Researcher: The target is odorant binding protein 9 from Sirex: MEKLRLVIILTLCFQTILIRAKLPDWVPPDIIELVAEDKKRCMDEHKVDQATIDKADNGDIPNEQNIKCYMHCMMESFSVIDENGEIEEETFVGFLPEQFQTKARQSLSACANKGGADPCDKLYNTMMCFIPLAPELWYVL

The starting binder is a nanobody: QVQLQESGGGLVQPGGSLRLSCAASGTNIGLTIVGWYRQAPGKERELVASIITPRKNVYAESVEGRFTISRDNVKNTLYLQMNSLKPEDTAMYYCRDVWNQSWGQGTQVTVSS

Computed backbone of the complex, before any changes:
């Protein structure tokens, strides 16, 4: 009985450890393919692994330069943000389905680009404002 | 509800051109991610091109420089201009609304002598 329960627990933990954090269920897998080249480039450039990206995707963004600049690199690759950390609102909300775009626009406007030590830090500060306002809309590829 | 209707496919010689159209209803293509996919016989459906943001298009490496994706938000229509067509471009081409996870029925493109 105890040995069987231990094996079941270990199996479940092993499966959980092997399963990477998932994007929200409403994000189609197409999105992963569409960003794949830029994702690889930004991961290599900023020395970020998938485990760190998964933390940021869950809204737990480490205050570390590499993940902050990874997010900036990804957003810049799609013209969502410029080299100064200024977000283009309509492009930002376009990475969300139509039904969420009004809330995302309102939440981003409430967090109008905050200051920071550099463009990566500026983005980080903006996202730390945005996530509490619209946590269900947040994801990081 | 979302309906995507492709047209403009056909038979064309190598080096020729075609323009595909996808008329959309029940969705606003200006407020979603739209794209073209294709499936050749015996192969998996693959991305051809997508408009991810108003300023960013993505192309499969095999078609970059030859194909151009565009849309007309007034007509609610997505286009694919295909130039310098090759036999390996032969496939059924599908319109995709990514956020609504919708497919069109497809239009056949055949590139042959």
């Amino acid at each position: 009985m105890e040995k069987l329960r231990l094996v079941i627990i270990l199996t479940l933990c092993f499966q959980t450890i092997l399963i990477r954090a998932k994007l929200p269920d409403w994000v189609p897998p197409d999105i992963i393919e569409l960003v794949a080249e830029d994702k690889k480039r930004c991961m290599d450039e900023h020395k970020v692994d998938q485990a760190t990206i998964d933390k940021a995707d869950n809204g737990d963004i480490p205050n570390e330069q590499n993940i902050k600049c990874y997010m900036h690199c990804m957003m810049e690759s799609f013209s969502v943000i410029d080299e100064n950390g200024e977000i283009e609102e309509e492009t930002f909300v376009g990475f969300l389905p139509e039904q969420f775009q009004t809330k995302a626009r309102q939440s981003l406007s409430a967090c109008a680009n905050k200051g920071g030590a550099d463009p990566c830090d500026k983005l980080y500060n903006t996202m730390m404002c945005f996530i509490p306002l619209a946590p269900e809309l947040w994801y990081v590829l | 509800q979302v309906q995507l209707q492709e047209s403009g496919g056909g038979l064309v010689q190598p080096g020729g051109s075609l323009r595909l159209s996808c008329a959309a209803s029940g969705t606003n293509i200006g407020l979603t991610i739209v794209g073209w996919y294709r499936q050749a016989p015996g192969k998996e459906r693959e991305l051809v091109a997508s408009i991810i943001t108003p300023r960013k298009n993505v192309y499969a490496e095999s078609v970059e420089g030859r194909f151009t994706i565009s849309r007309d938000n007034v007509k609610n229509t997505l286009y694919l201009q295909m130039n310098s067509l090759k036999p390996e471009d032969t496939a059924m081409y599908y319109c995709r609304d990514v956020w609504n996870q919708s497919w069109g029925q497809g239009t056949q493109v055949t590139v042959s002598s």

How does it sit?

Modeller: Every structure and effect on binding here is a model's prediction, presumably a reasonable guess, and none is measured. Numbering runs sequentially along each chain. The nanobody covers a largely helical surface, with CDR2 against target Leu34, Phe78 and Phe95, and CDR3 against Pro28, Ile31 and the stretch from Phe95 to Pro97. Binder Tyr37 and Arg96 engage target Asp30, while binder Lys56 pairs with Asp38.

Researcher: What about T32G? Binder Thr32, in CDR1, has no steady contact with the target.

Modeller: Predicted affinity is higher, and this mutant becomes the parent sequence. Gly32 makes no steady contact either, and binder Leu31 loses a backbone hydrogen bond to target Gln101. The contacts don't explain the gain, though glycine may let the loop settle differently.

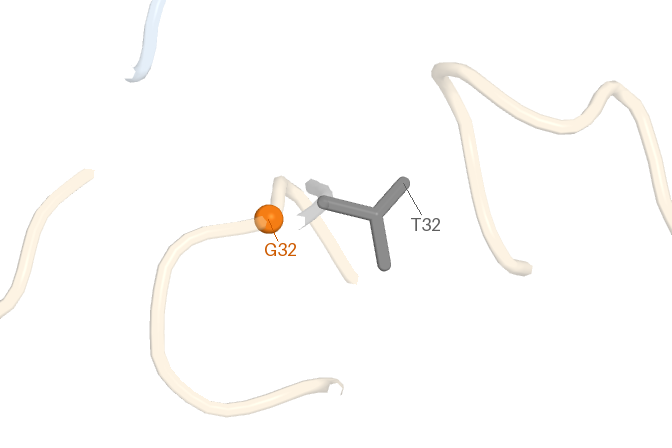
T32G, with no target residue near enough to draw; close-ups show old side chains in gray, new ones in orange and target residues in blue. Only one of the repeated predictions is pictured each time, with dashes for its possible hydrogen bonds; the text follows the consensus of the predictions, so the two can differ.

Researcher: And I52W+R55L+W99Y? In CDR2, Ile52 touches target Leu34, Phe78 and Phe95, and Arg55 touches Ser79. In CDR3, Trp99 spans target Trp26, Pro28, Ile31 and Phe95 to Pro97, and hydrogen-bonds to the Gly94 backbone.

Modeller: It is a far poorer predicted binder, with no reliable placement on the target. Tryptophan may crowd position 52, but the swaps can't be judged separately.

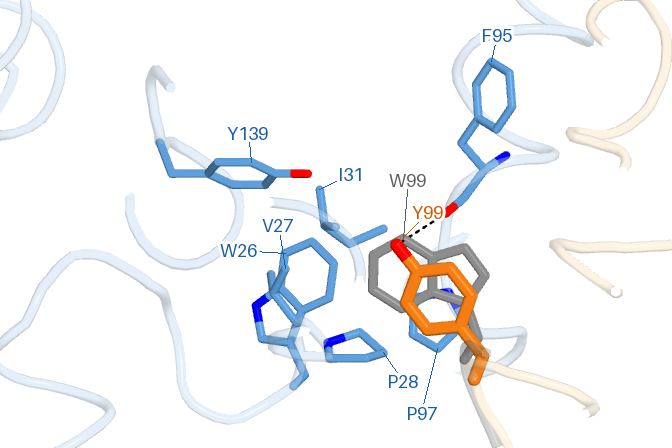
W99Y near target Trp26, Pro28, Ile31, Phe95 and Pro97.

Researcher: What does I52V do at that same patch of target Leu34, Phe78 and Phe95?

Modeller: It gives a better predicted binder and joins the parent sequence. Valine keeps those contacts, and binder Thr53 gains a hydrogen bond to the target's Phe78 backbone. Dropping a carbon probably lets the loop fit more snugly while staying hydrophobic.

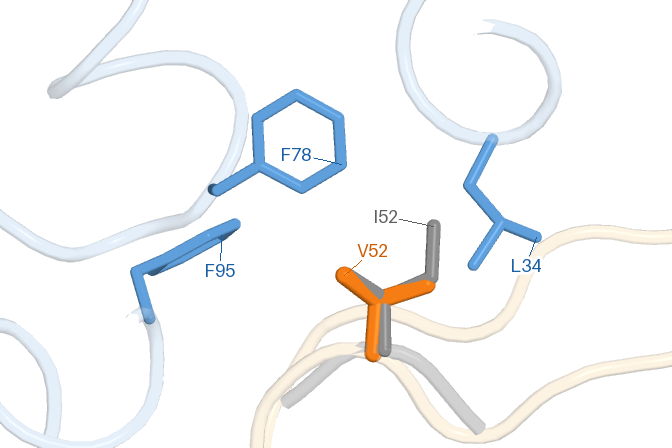
I52V beside target Leu34, Phe78 and Phe95.

Researcher: How about I33L+S50D+R55Y? Ile33 in CDR1 rests on target Phe95, Ser50 in CDR2 rests on Leu34, and Arg55 touches Ser79 and hydrogen-bonds to its backbone.

Modeller: Predicted affinity is much lower, and the docking is too uncertain to describe contacts. A charge against target Leu34 is a plausible cause, though any of the swaps could contribute.

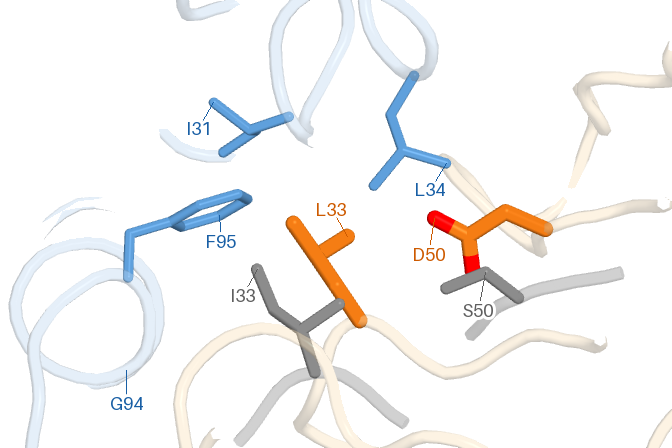
I33L and S50D near target Ile31, Leu34, Gly94 and Phe95.

Researcher: What if the serine against target Leu34 changes alone, with S50Q?

Modeller: That mutant is a poorer predicted binder. Gln50 only grazes target Asp30 and Leu34. Binder Leu47 leaves target Glu33 and Leu34, and Thr53 loses its hydrogen bond. New contacts elsewhere, including from CDR1 to target Glu98, suggest that the longer polar side chain shifts the nanobody.

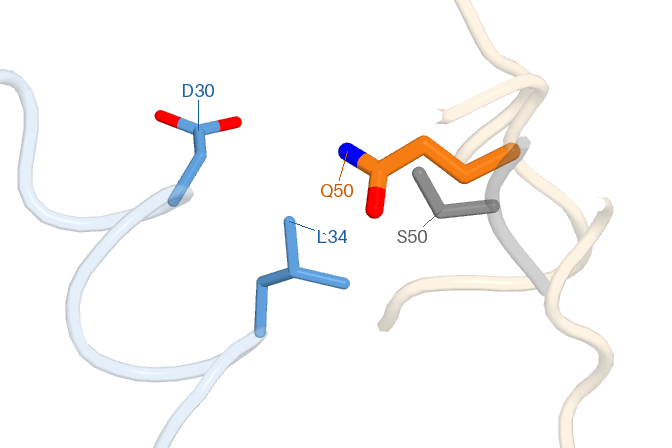
S50Q beside target Asp30 and Leu34.

Researcher: Consider K56L+V98M+W99V. Lys56 in CDR2 forms a salt bridge with target Asp38 and leans on Phe78. Val98 in CDR3 touches target Pro28, Asp30 and Ile31, while Trp99 covers the patch from Trp26 across to Pro97.

Modeller: Predicted affinity falls sharply. Leu56 keeps target Phe78 but cannot form the salt bridge, Met98 trades Ile31 for Leu34, and Val99 reaches only Phe95 and Pro97. The lost charge pair may matter, but it isn't isolated here.

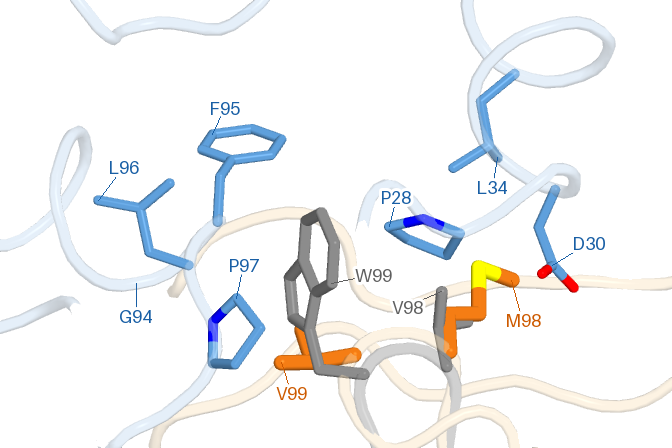
W99V and V98M near target Pro28, Asp30, Leu34, Phe95 and Pro97.

Researcher: What happens with I33E, where the isoleucine lies on target Phe95?

Modeller: The result is a much poorer predicted binder. The glutamate merely brushes target Ile31, Leu34 and Phe95, and binder Ser50, Val98 and Trp99 lose contacts too. These oily surroundings probably offer a carboxylate nothing in return for shedding its water.

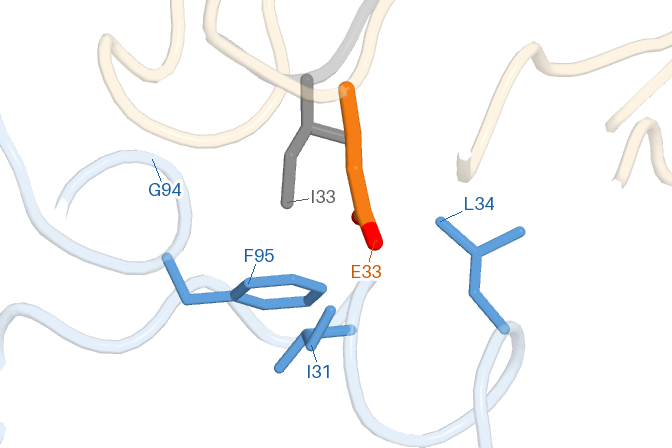
I33E among target Ile31, Leu34, Gly94 and Phe95.

Researcher: And S50D by itself, replacing the serine on target Leu34?

Modeller: Predicted affinity is far lower. Asp50 still meets target Leu34, but binder Ile33 comes off Phe95, and Leu47 comes off Glu33 and Leu34. A negative charge likely sits badly against leucine on an already acidic helix. This swap could account for much of the drop with I33L+S50D+R55Y.

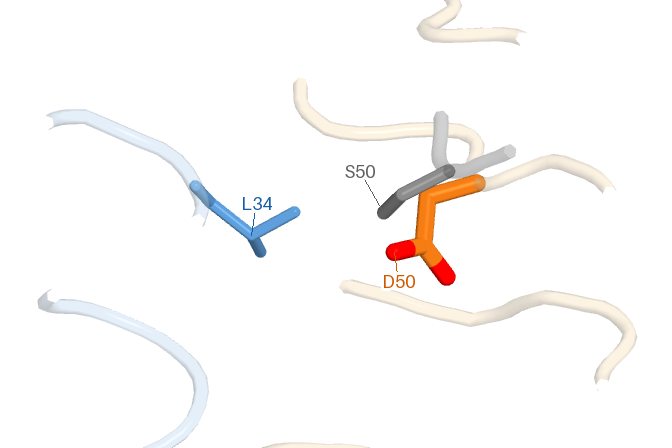
S50D beside target Leu34.

Researcher: What of P54A? That CDR2 proline only skims target Thr91.

Modeller: Predicted affinity is essentially unchanged, and the parent sequence keeps proline. Ala54 has no steady contact, so the ring seems to contribute little in this version of the loop.

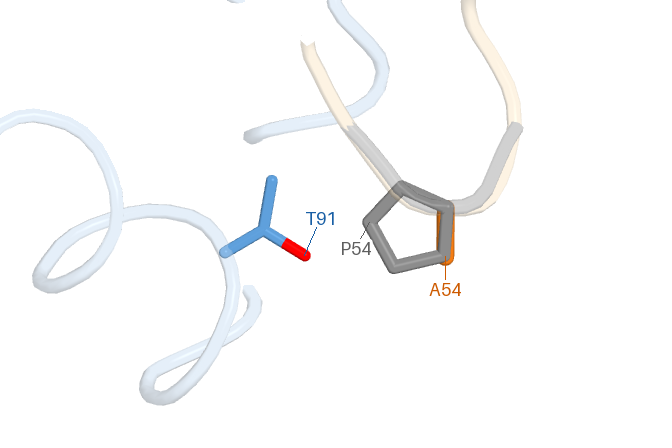
P54A near target Thr91.

Researcher: How does T53G+V58I+W99I fare? In CDR2, Thr53 touches target Phe78, Thr91 and Phe95 and hydrogen-bonds to the Phe78 backbone, while Val58 touches Leu34. Trp99 has its broad hydrophobic patch and its bond to target Gly94.

Modeller: This is a better predicted binder, and all three swaps enter the parent sequence. Gly53 makes only glancing contact, but binder Pro54 now rests on target Ser79 and Thr91, and Arg55 hydrogen-bonds to Ser79. Ile58 stays on target Leu34, while Ile99 keeps just Phe95, Leu96 and Pro97. Glycine may let CDR2 reseat, though this mutant alone can't assign credit.

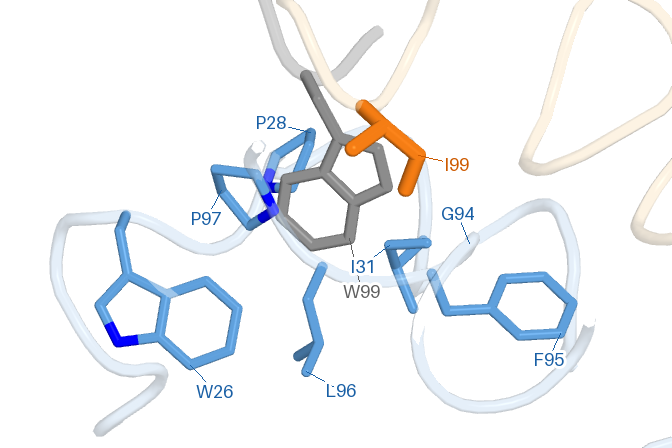
W99I near target Trp26, Pro28, Ile31, Phe95, Leu96 and Pro97.

Researcher: What about I33V+V98Y+Q101R? Ile33 touches target Phe95, and Val98 now touches Pro28, Asp30 and Leu34. Binder Gln101, in CDR3, lies on target Pro28.

Modeller: Predicted affinity is lower. Val33 adds target Ile31, and Arg101 hydrogen-bonds to the backbone of Asp25 and Val27. However, Tyr98 loses target Pro28, binder Tyr37 loses its bond to Asp30, and Ile99 leaves Leu96. The bulky ring at 98 may disturb its neighbours, but the other swaps could share the blame.

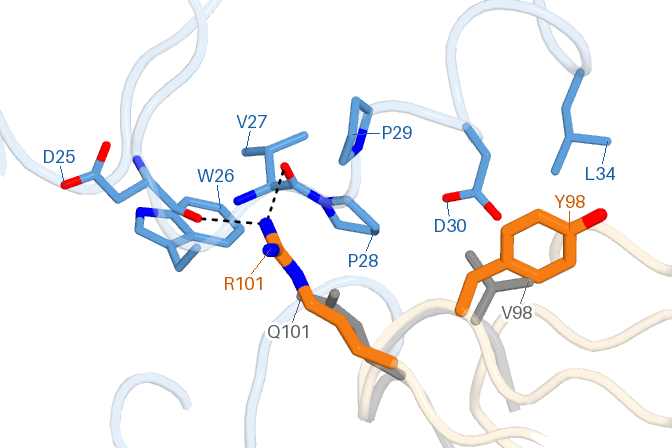
Q101R and V98Y near target Asp25, Val27, Pro28, Asp30 and Leu34.

Researcher: And I99W, restoring tryptophan where isoleucine touches target Phe95, Leu96 and Pro97?

Modeller: It makes a poorer predicted binder, so isoleucine is preferred in this background. Tryptophan additionally reaches target Trp26, Val27, Pro28, Ile31 and Tyr139 and bonds to the Gly94 backbone, yet binder Val52 loses Phe95. The large ring may gain its contacts at the expense of CDR2's fit.

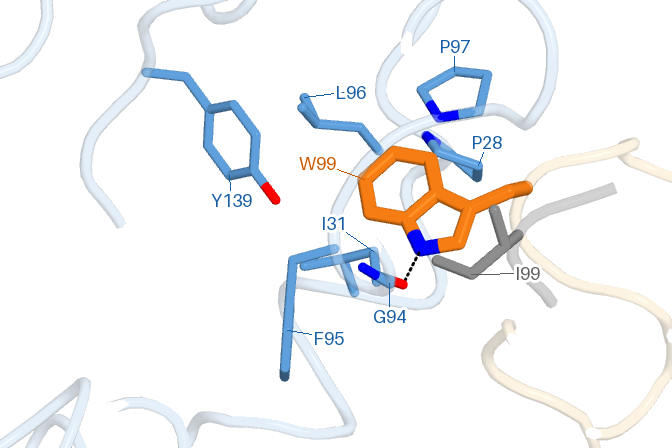
I99W among target Pro28, Ile31, Phe95, Pro97 and Tyr139.

Researcher: What does L31H+I33L+S50V do? Binder Leu31 in CDR1 grazes target Glu90 and Gly94, Ile33 rests on Phe95, and Ser50 now only brushes Leu34.

Modeller: Lower predicted affinity follows. His31 stays peripheral, Leu33 keeps target Phe95, and Val50 presses on Leu34. Meanwhile binder Val52 loses target Phe95, Pro54 loses Thr91, and Arg55 loses its bond to Ser79. Together the swaps seem to unseat CDR2.

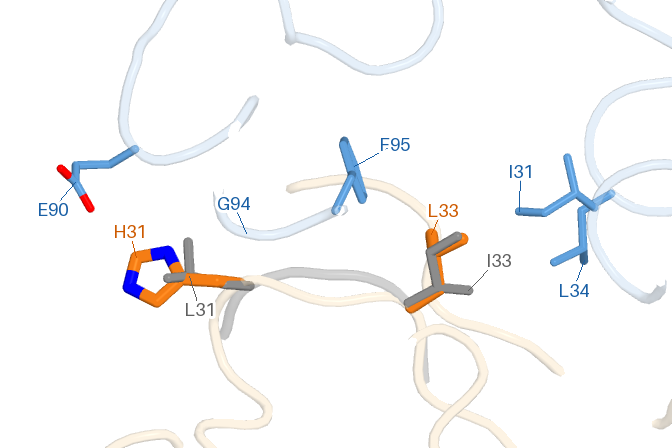
I33L and L31H near target Ile31, Leu34, Glu90, Gly94 and Phe95.

Researcher: And G32K+S50I+V98I? Gly32 lightly touches target Gly94 and Phe95, Ser50 brushes Leu34, and Val98 lies on Pro28, Asp30 and Leu34.

Modeller: That one is a far poorer predicted binder. Lys32 only skims target Gly94, Glu98 and Gln101. Ile50 meets target Leu34, but binder Ile98 and Leu47 lose it, and Val52 loses Phe95. Added bulk may prop the surfaces apart, though no single swap is shown responsible.

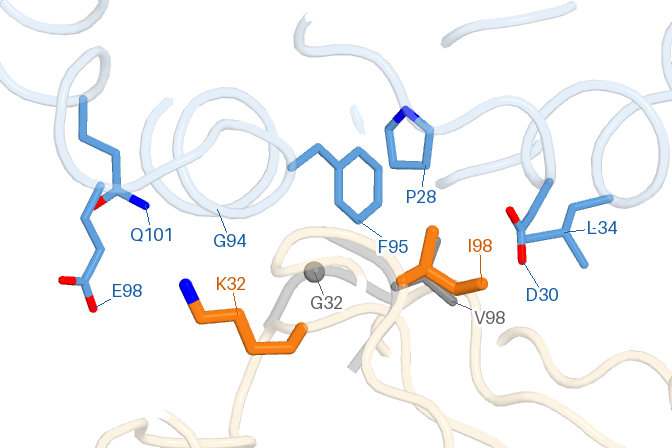
V98I and G32K near target Pro28, Asp30, Gly94, Phe95 and Glu98.

Researcher: How about V52Y, at the valine touching target Leu34, Phe78 and Phe95?

Modeller: Predicted affinity drops steeply. Tyr52 hydrogen-bonds to target Asp38 and keeps Phe78, but gives up Leu34 and Phe95, and binder Lys56 comes off Phe78. The site appears too tight for a ring, consistent with valine outdoing isoleucine.

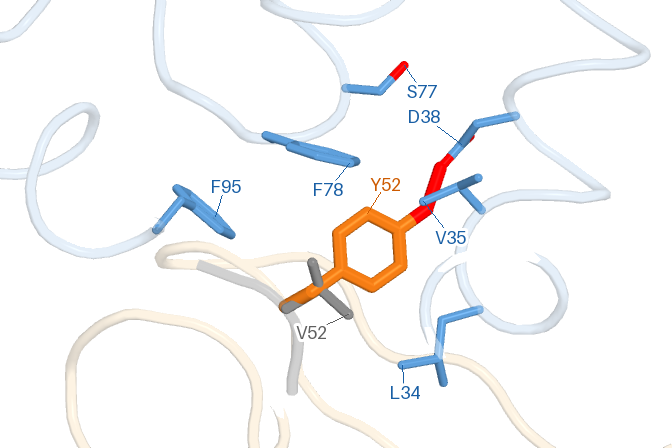
V52Y among target Leu34, Asp38, Phe78 and Phe95.

Researcher: And I99L, at the isoleucine on target Phe95, Leu96 and Pro97?

Modeller: Leucine gives a poorer predicted binder. It touches target Pro28 and Phe95 but leaves Leu96 and Pro97, and new hydrogen bonds from binder Gly32 and Gln101 to the target backbone don't compensate. The two side chains are the same size, so isoleucine's branching probably suits this surface better.

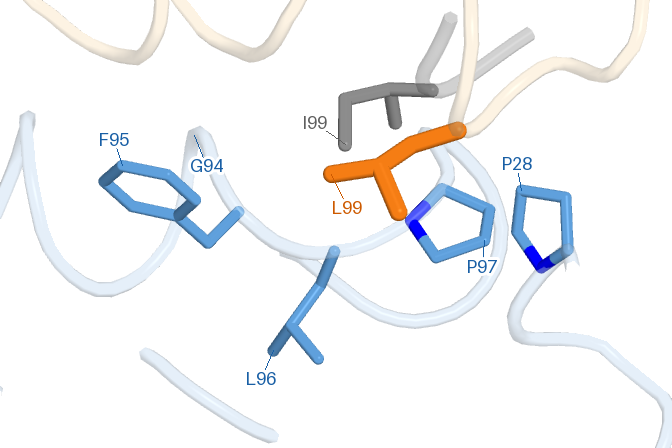
I99L near target Pro28, Phe95, Leu96 and Pro97.

Researcher: Which design comes out best overall?

Modeller: The one carrying T32G+I52V+T53G+V58I+W99I. It is a far better predicted binder than the start, with a confidently modelled interface.

Its sequence is: QVQLQESGGGLVQPGGSLRLSCAASGTNIGLGIVGWYRQAPGKERELVASIVGPRKNIYAESVEGRFTISRDNVKNTLYLQMNSLKPEDTAMYYCRDVINQSWGQGTQVTVSS

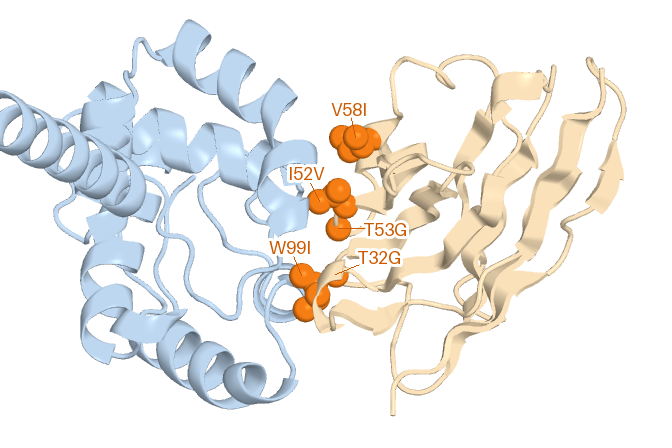
The whole final complex, with the target pale blue, the binder pale orange and side chains that differ from the start as orange spheres.

Researcher: So what does this target want from a binder?

Modeller: The predictions favor compact hydrophobic side chains around target Leu34, Phe78 and Phe95. On the binder, that means valine at 52, isoleucine at 33, and isoleucine at 99 reaching on to target Leu96 and Pro97. Binder Leu47, Ile58 and Val98 complete the cover over Leu34. Small residues suit positions 32 and 50, and the best design also has glycine at 53, though that swap is never isolated.

Around this core, the best design keeps polar partners: binder Tyr37 and Arg96 for target Asp30, Lys56 for Asp38, and Arg55 for Ser79. The predictions disfavor negative charge at binder positions 33 and 50, glutamine at 50, an aromatic ring at 52, and tryptophan or leucine in place of Ile99. Extra contacts at one position tend not to help when the rest of the hydrophobic core loses its fit.